# Single substitutions in a minibinder against glutathione transferase

Target, glutathione transferase: MITLHHLNASRSLRILWLLEEMGVPYELVRYQRDPVTRLAPDTLKHIHPLGKSPVIEFDGQVMVESGAIVEYLIRRFSSDLEPAFSSPEYIQYLQWIHFAESSAMVPILLKVFTQFEANAGTRLAFLEGYTQAEFDKVLGFLDSVLAGKRFIVGDKLSGADFMLAFVAITVVEQLGAGPQYPHLTAYLQRLTTLDSWNRALKLEQAVPGEGQAV

Starting design, a 92-residue minibinder: MNIAWLAYQFLSPEQAEAFIERHVKAALEGNPRAEEALLQLAEEGYESPIRILHDLLFNPELSSRLTPEQRERARRLYERAVENYRRALRRR

This is the structural model for those sequences.
């Protein structure tokens, strides 16, 4: 029995989308941030000490880290979302899962935080310059790889796409950088046409579920 | 840039509170980007901008530290933030 502890407006949307694409049975426990403080509820800390999302429960075990969750669930339940382990595509698949959380997230976080400081009147000129250079390099590389592709690995949806979707949403929609990255923008548009993606969005927008009162 | 979405993704609650306080200070000094960010947070249902502005306006110790111009900016911003927050609550 898979239980997804889902915090709305969080990185756990990737896992909700994965579960919808896989079509395996799961329980969705919805959490809302405190309406005053916007803190994650203390009940998440009872599931895992970091109190962060995503977190799943499976066969009495708690698992965190989006990349680990994606890789494990696909290996366990949906081998058609990963290339064969012995194939050359598997190396690319593994690389992109890790790229999404390491190489891509660092310049993204730096861009977000330097912008927050700038909005509050603080200019961190060296860090802003460093961040822009890394952002351009890393996201430019990702954008160039996506030219002429439907999905990041081969011609099929895979776990790597579930991990990169958050990168695409953040860069294209939330940071407003879509015009600079046309292939990443087109890629996000293709992902949002998937039935499983749209089912996940509807589930996120539904009335809060059994796990947490709003 | 969607400030509310990004804050939810990347800031701890204590960090978010600190940034909201810094944005209020900047908005009272006339920074329009700080003002827009606070109104966007209220529109997304984030109550902290309203609570902080209320304290500034209605706690005598804090309100006495504001210039007349800052007090008027705080009042207008508070009223707009409350309206945005009420719209957010009605949408749910």
């Amino acid at each position: 029995m898979i239980t997804l502890h889902h915090l709305n407006a969080s990185r756990s949307l990737r896992i909700l989308w994965l579960l919808e694409e896989m079509g395996v049975p799961y329980e969705l426990v919805r959490y809302q941030r405190d309406p005053v403080t916007r803190l994650a509820p203390d009940t998440l800390k009872h599931i895992h000490p970091l109190g962060k999302s995503p977190v799943i429960e499976f066969d009495g075990q708690v698992m965190v880290e989006s990349g680990a969750i994606v890789e494990y669930l696909i290996r366990r339940f949906s081998s058609d979302l990963e290339p064969a382990f012995s194939s050359p595509e598997y190396i690319q698949y593994l690389q992109w899962i890790h790229f999404a959380e390491s190489s891509a997230m660092v310049p993204i976080l730096l861009k977000v935080f330097t912008q927050f400081e700038a909005n509050a009147g603080t200019r961190l000129a060296f860090l802003e310059g460093y961040t822009q250079a890394e952002f351009d390099k890393v996201l430019g590389f990702l954008d160039s790889v996506l030219a002429g592709k439907r999905f990041i690995v081969g011609d099929k949806l895979s776990g790597a796409d579930f991990m990169l979707a958050f990168v695409a949403i953040t860069v294209v929609e939330q940071l407003g950088a879509g015009p600079q990255y046309p292939h990443l923008t087109a890629y996000l548009q293709r992902l949002t046409t998937l039935d499983s993606w749209n089912r996940a969005l509807k589930l996120e927008q539904a009335v809060p579920g059994e796990g947490q009162a709003v | 840039m969607n400030i509310a979405w990004l804050a939810y993704q990347f800031l701890s609650p204590e960090q978010a509170e600190a940034f909201i306080e810094r944005h209020v200070k900047a908005a009272l000094e006339g920074n329009p980007r700080a003002e827009e960010a606070l109104l966007q947070l209220a529109e997304e249902g984030y109550e902290s901008p309203i609570r902080i502005l209320h304290d500034l306006l209605f706690n005598p110790e804090l309100s006495s530290r504001l210039t007349p111009e800052q007090r008027e900016r705080a009042r207008r911003l508070y009223e707009r933030a409350v309206e945005n927050y009420r719209r957010a609550l009605r949408r749910r």

The site combines a largely hydrophobic helical surface of the target, including Met105, Leu109, Val112, Phe113, Phe116 and Phe166, with a more polar rim that includes Arg33, Arg38, Glu117, Asn119 and Gln174. The binder's first helix lays Trp5, Leu6 and Phe10 against the hydrophobic surface, while its second helix runs alongside target residues Phe116 to Ala120. All structures and outcomes here come from computational prediction, and real binding may differ.

## 1. L28A

Leu28, in the binder's second helix, has no persistent contact with the target. Shortening it to alanine is predicted to be tolerated, with no gain over the starting design. Ala28 is equally uninvolved, so the interface probably has little need of the larger side chain. The substitution is not kept.

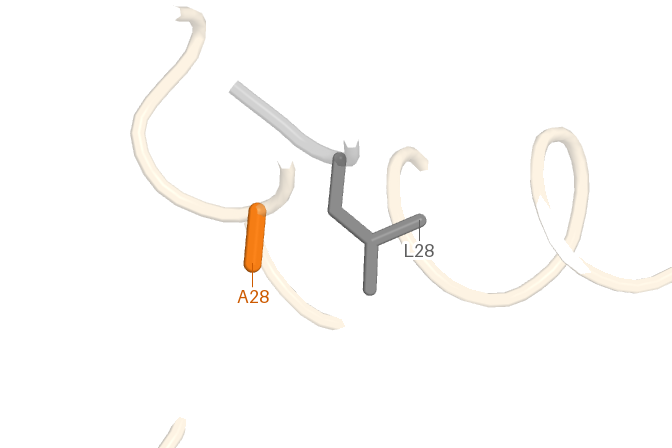
L28A, with the old side chain in gray and the new one in orange; target residues, blue in the close-ups, are too distant to be drawn here. Each close-up shows one of several predicted models, with close polar atoms joined by dashes; the text follows the consensus of the predictions, so the two can differ.

## 2. Q9N

Gln9, in the binder's first helix, hydrogen-bonds to the backbone of target Ala9 and rests against target Phe166. With asparagine here, predicted binding is essentially unchanged. Asn9 preserves both interactions and also bonds to the backbone of target Arg11, while binder Phe10 picks up a contact with target Thr170. The shorter amide seems able to do the same job, but Gln9 stays.

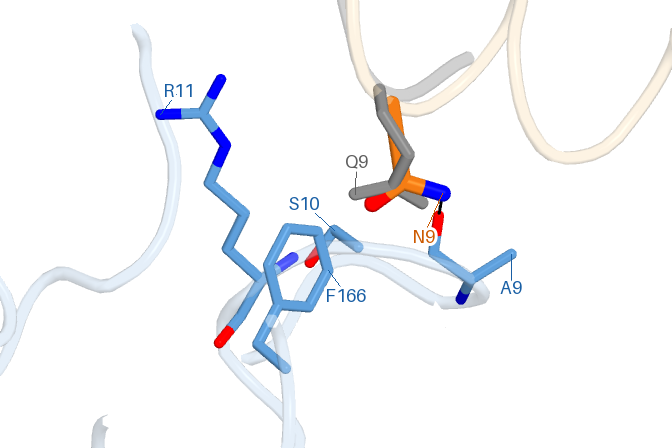
Q9N, shown with target residues Ala9, Ser10, Arg11 and Phe166.

## 3. P13E

Pro13 lies early in the binder's second helix, against target Leu39. The modelled interface is about as good with glutamate. Glu13 still meets Leu39, although its negative charge now sits near that of target Asp42. Any repulsion appears too weak to matter, and the mutant is not carried forward.

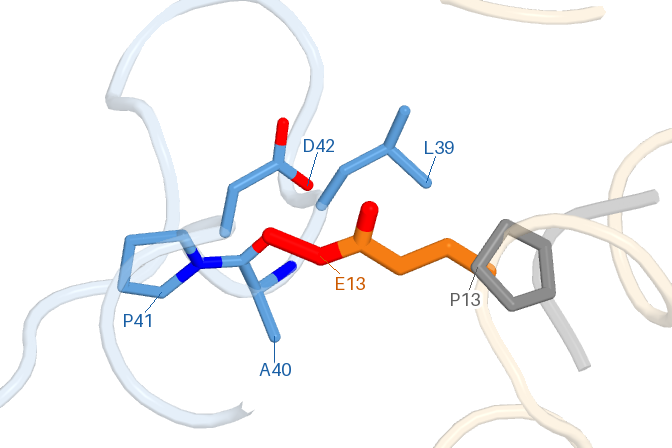
P13E beside target residues Leu39, Ala40, Pro41 and Asp42.

## 4. Y85L

Tyr85 belongs to the binder's sixth helix and does not consistently reach the target. Its replacement by leucine leaves predicted binding much as it was. Leu85 makes no lasting contact either. Elsewhere, binder His23 gains a hydrogen bond to the backbone of target Phe116, and binder Tyr46 meets target Thr37, but these shifts bring no overall benefit. Tyr85 is retained.

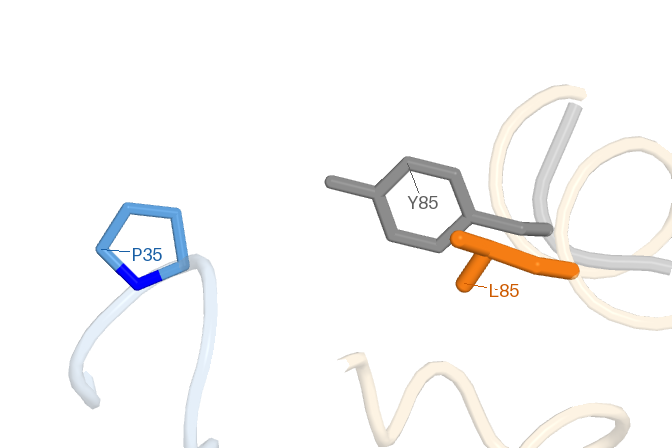
Y85L, with target Pro35 nearby.

## 5. Q9F

This mutant puts phenylalanine in place of binder Gln9, whose partners are the backbone of target Ala9 and the ring of target Phe166. The modelled interface deteriorates. The binder can no longer be placed reliably, so the contacts of Phe9 are unknown. Since glutamine and asparagine both serve here, the likely problem is the loss of a hydrogen-bonding amide, the bulk of the ring, or both. The starting design remains the best so far.

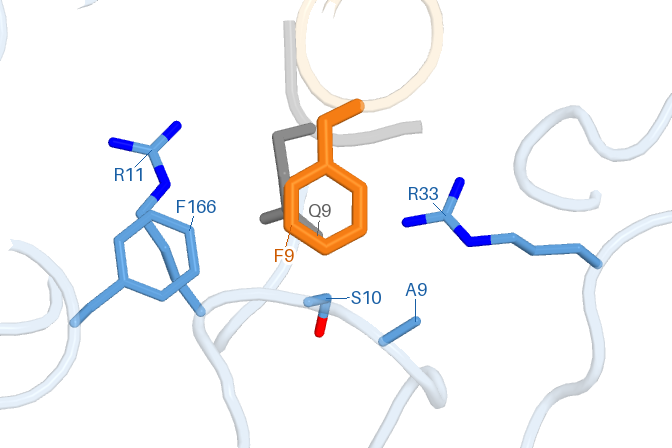
Q9F among target residues Ala9, Ser10, Arg11, Arg33 and Phe166.

## 6. P13T

Binder Pro13, the neighbor of target Leu39, is here changed to threonine. The substitution is predicted to be neutral and is not adopted. Thr13 maintains the Leu39 contact, as glutamate does, which suggests that this position needs neither the rigid proline ring nor a strictly nonpolar side chain.

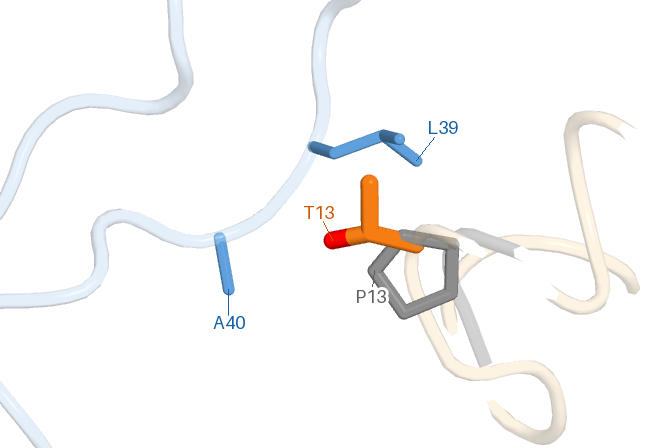
P13T next to target residues Leu39 and Ala40.

## 7. R92I

Arg92, the binder's C-terminal residue, has no regular partner on the target. Exchanging it for isoleucine makes no appreciable difference to predicted binding. Ile92 does reach target Gln212, but a contact between residues at or near two chain ends, which are often mobile, probably contributes little. Arg92 stays.

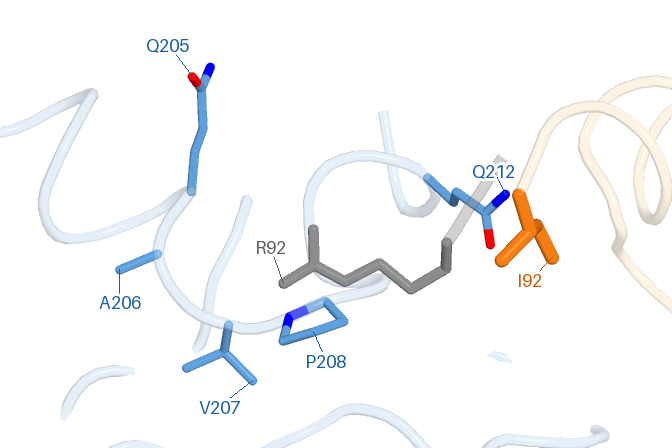
R92I, drawn with target residues Gln205, Ala206, Val207, Pro208 and Gln212.

## 8. Y8R

Tyr8, in the binder's first helix, lies against target Arg38 and forms a hydrogen bond through its backbone to target Arg33. Arginine at this position is predicted to be advantageous. Arg8 keeps the backbone bond and now leans on Arg33, bringing its positive charge close to both target arginines.

The contacts do not explain the gain, because like charges ordinarily repel. Arginines can stack against one another when solvent screens their charges, but that is only a possibility here. The Y8R mutant becomes the best design so far and the basis for what follows.

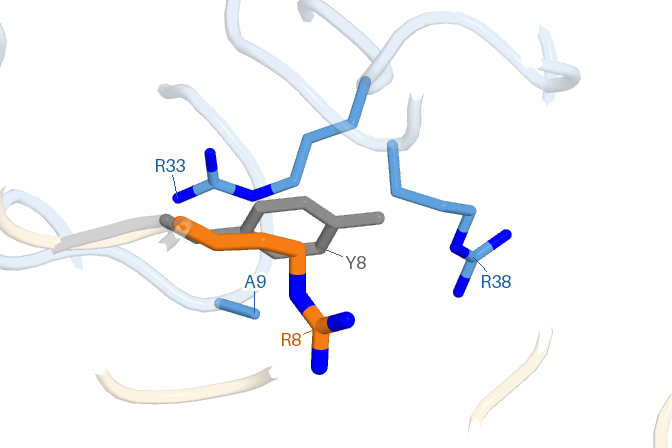
Y8R with target residues Ala9, Arg33 and Arg38.

## 9. S48P

Ser48, in the binder's fourth helix, makes no sustained contact with the target. With proline in its place, the modelled interface stays about level with that of the best design so far. Pro48 touches target Thr37, while binder Arg8 loses its backbone hydrogen bond to target Arg33. The two changes may offset each other, and the substitution is set aside.

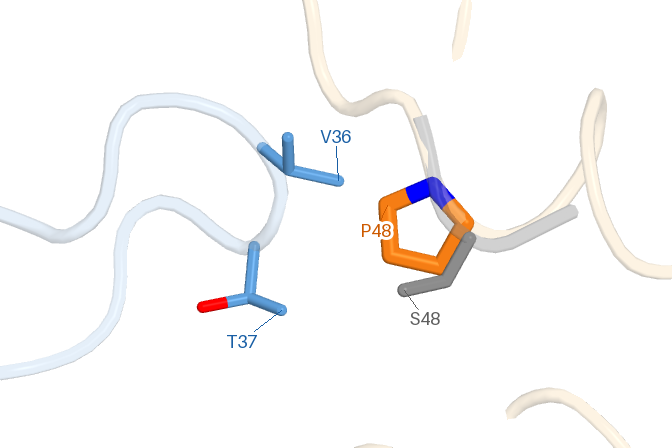
S48P near target residues Val36 and Thr37.

## 10. A34N

Ala34, in the binder's third helix, only grazes target Asn119. Asparagine here is predicted to be severely damaging. No dependable arrangement of the complex emerges, and the slight original contact does not account for so large a loss. The bigger, polar side chain may crowd a tight space or unsettle the binder's fold, since asparagine favors helices much less than alanine does. Ala34 is kept.

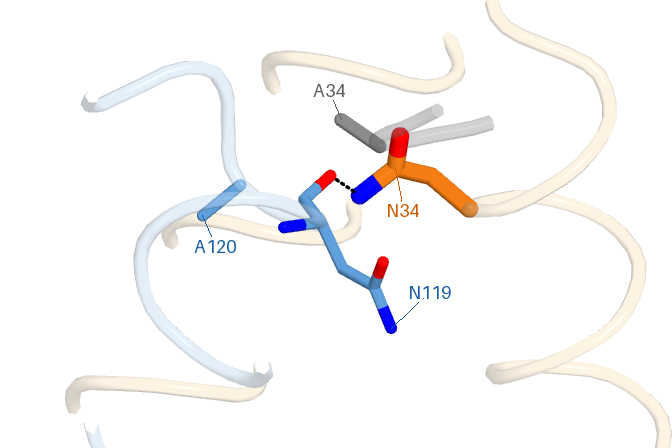
A34N facing target residues Asn119 and Ala120.

## 11. F19Y

In the best design so far, Phe19 of the binder's second helix makes only marginal contact with target Glu117. Tyrosine is predicted to be tolerated, without a clear advantage. Tyr19 settles against target Phe116, a contact that phenylalanine also makes in the starting design, so the added hydroxyl seems to offer little. Phe19 remains.

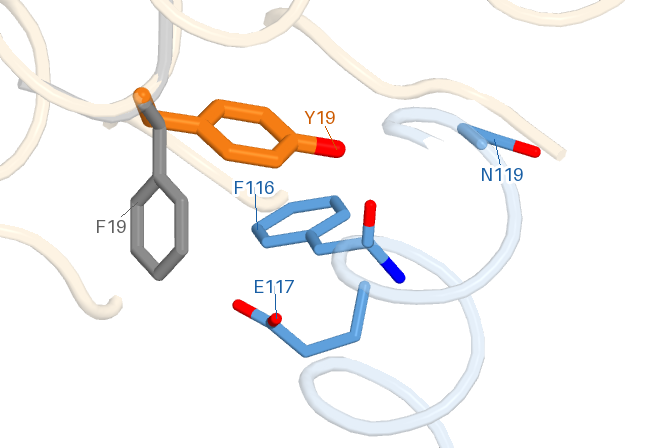
F19Y alongside target residues Phe116, Glu117 and Asn119.

## 12. R22W

Arg22, also in the binder's second helix, forms a salt bridge with target Glu117 and a hydrogen bond with target Thr122. When tryptophan replaces it, predicted binding is reduced. Trp22 lies across target Phe116, Glu117 and Ala120, but both polar interactions are gone. The extra nonpolar contact apparently cannot make up for a positive charge paired with the glutamate, and the mutant is dropped.

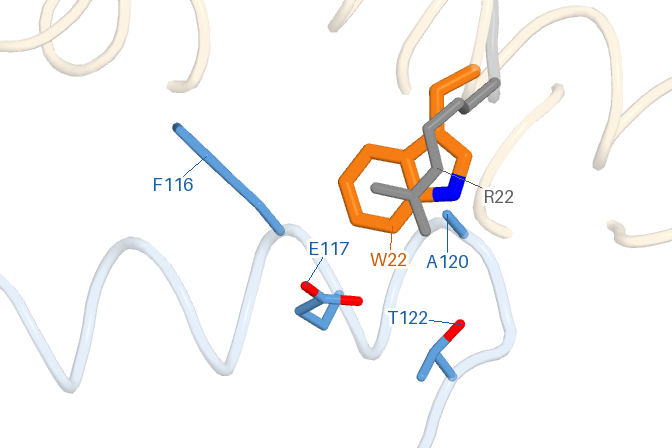
R22W with target residues Phe116, Glu117, Ala120 and Thr122.

## 13. G45A

Gly45 sits in a binder loop that brushes target Val36 and Arg38. Alanine leaves the modelled interface neither better nor worse. Ala45 skims target Pro35 and Val36, and binder Phe10 gains contact with target Val112. The loop seems too peripheral for an added methyl group to matter, and Gly45 is retained.

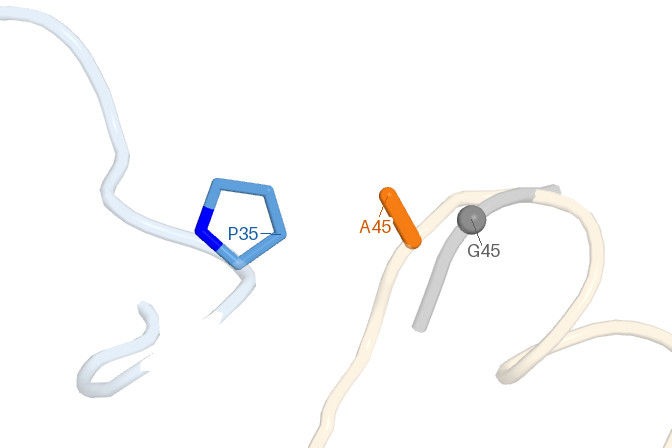
G45A close to target Pro35.

## 14. H23Y

His23, in the binder's second helix, rests against target Asn119 in the best design so far. With tyrosine here, the modelled interface improves greatly. Tyr23 hydrogen-bonds to the backbone of target Phe116 and fits against Phe116, Asn119 and Ala120. Other binder residues gain contacts too: Phe10 with target Val112, Phe19 with target Glu117, and Arg22 with target Ala120. Binder Glu47 loses touch with target Val36.

The longer aromatic side chain probably fills this space better and seats the second helix more firmly. The hydrogen bond alone is unlikely to be the explanation, since His23 bonds to the same backbone in the Y85L mutant without benefit. Y8R/H23Y is now the best design so far.

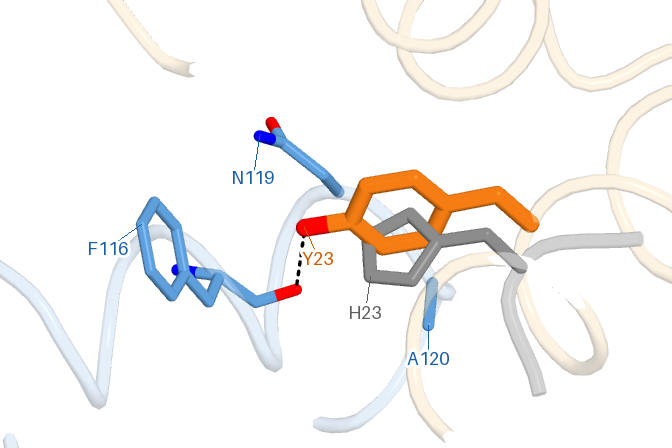
H23Y against target residues Phe116, Asn119 and Ala120.

## 15. F19Y

With Tyr23 present, binder Phe19 lies against both target Phe116 and Glu117. Changing it to tyrosine in this setting again leaves predicted binding about the same. Tyr19 keeps both contacts and adds a hydrogen bond to Glu117, which may merely replace bonds that these polar groups would otherwise make with water. The substitution is not carried forward.

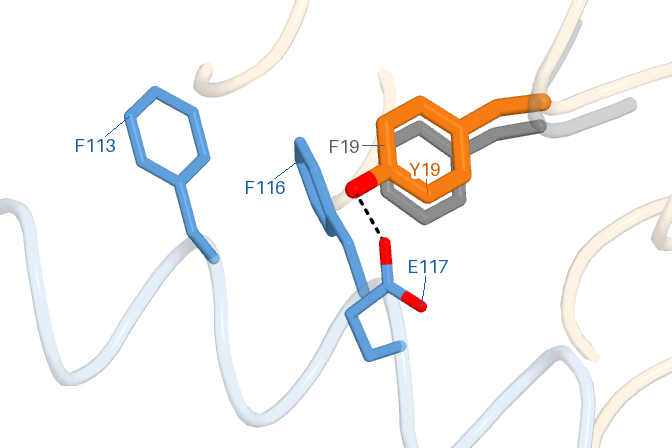
F19Y in the Y8R/H23Y background, with target residues Phe113, Phe116 and Glu117.

## The resulting design and what the target favors

The best design overall is Y8R/H23Y: MNIAWLARQFLSPEQAEAFIERYVKAALEGNPRAEEALLQLAEEGYESPIRILHDLLFNPELSSRLTPEQRERARRLYERAVENYRRALRRR

Its interface is modelled with confidence, and its predicted binding is much improved over that of the starting design.

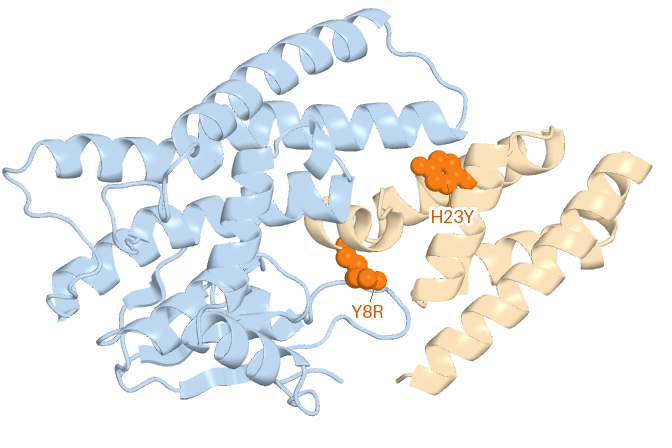
The whole final complex, with the target in pale blue, the binder in pale orange and the substituted side chains, Arg8 and Tyr23, as orange spheres.

The predictions favor a hydrophobic core supplied by the binder's N-terminal segment. Binder Phe10 meets target Met105, Leu109, Val112, Phe113 and Phe166, and binder Trp5 covers target Phe166, Ile169, Thr170 and Gln174. Binder Ile3, Leu6, Ala7 and Leu11 gather around target Phe116, while binder Asn2 hydrogen-bonds to target Gln174. None of these binder positions is varied, so their importance is inferred from contacts alone.

Around that core, the predictions favor tyrosine at binder position 23, combining ring contact with a bond to the target backbone, and arginine at 22, paired with target Glu117. Position 9 suits an amide, either glutamine or asparagine, and position 19 accepts phenylalanine or tyrosine. Arginine is preferred to tyrosine at position 8, although the reason is unclear. Binder positions 13, 28, 45, 48, 85 and 92 accept the substitutions tried but gain nothing from them.

The changes to avoid, according to the predictions, are large aromatic rings in place of the binder's polar partners at positions 9 and 22 and, above all, asparagine in place of the small, helix-favoring Ala34.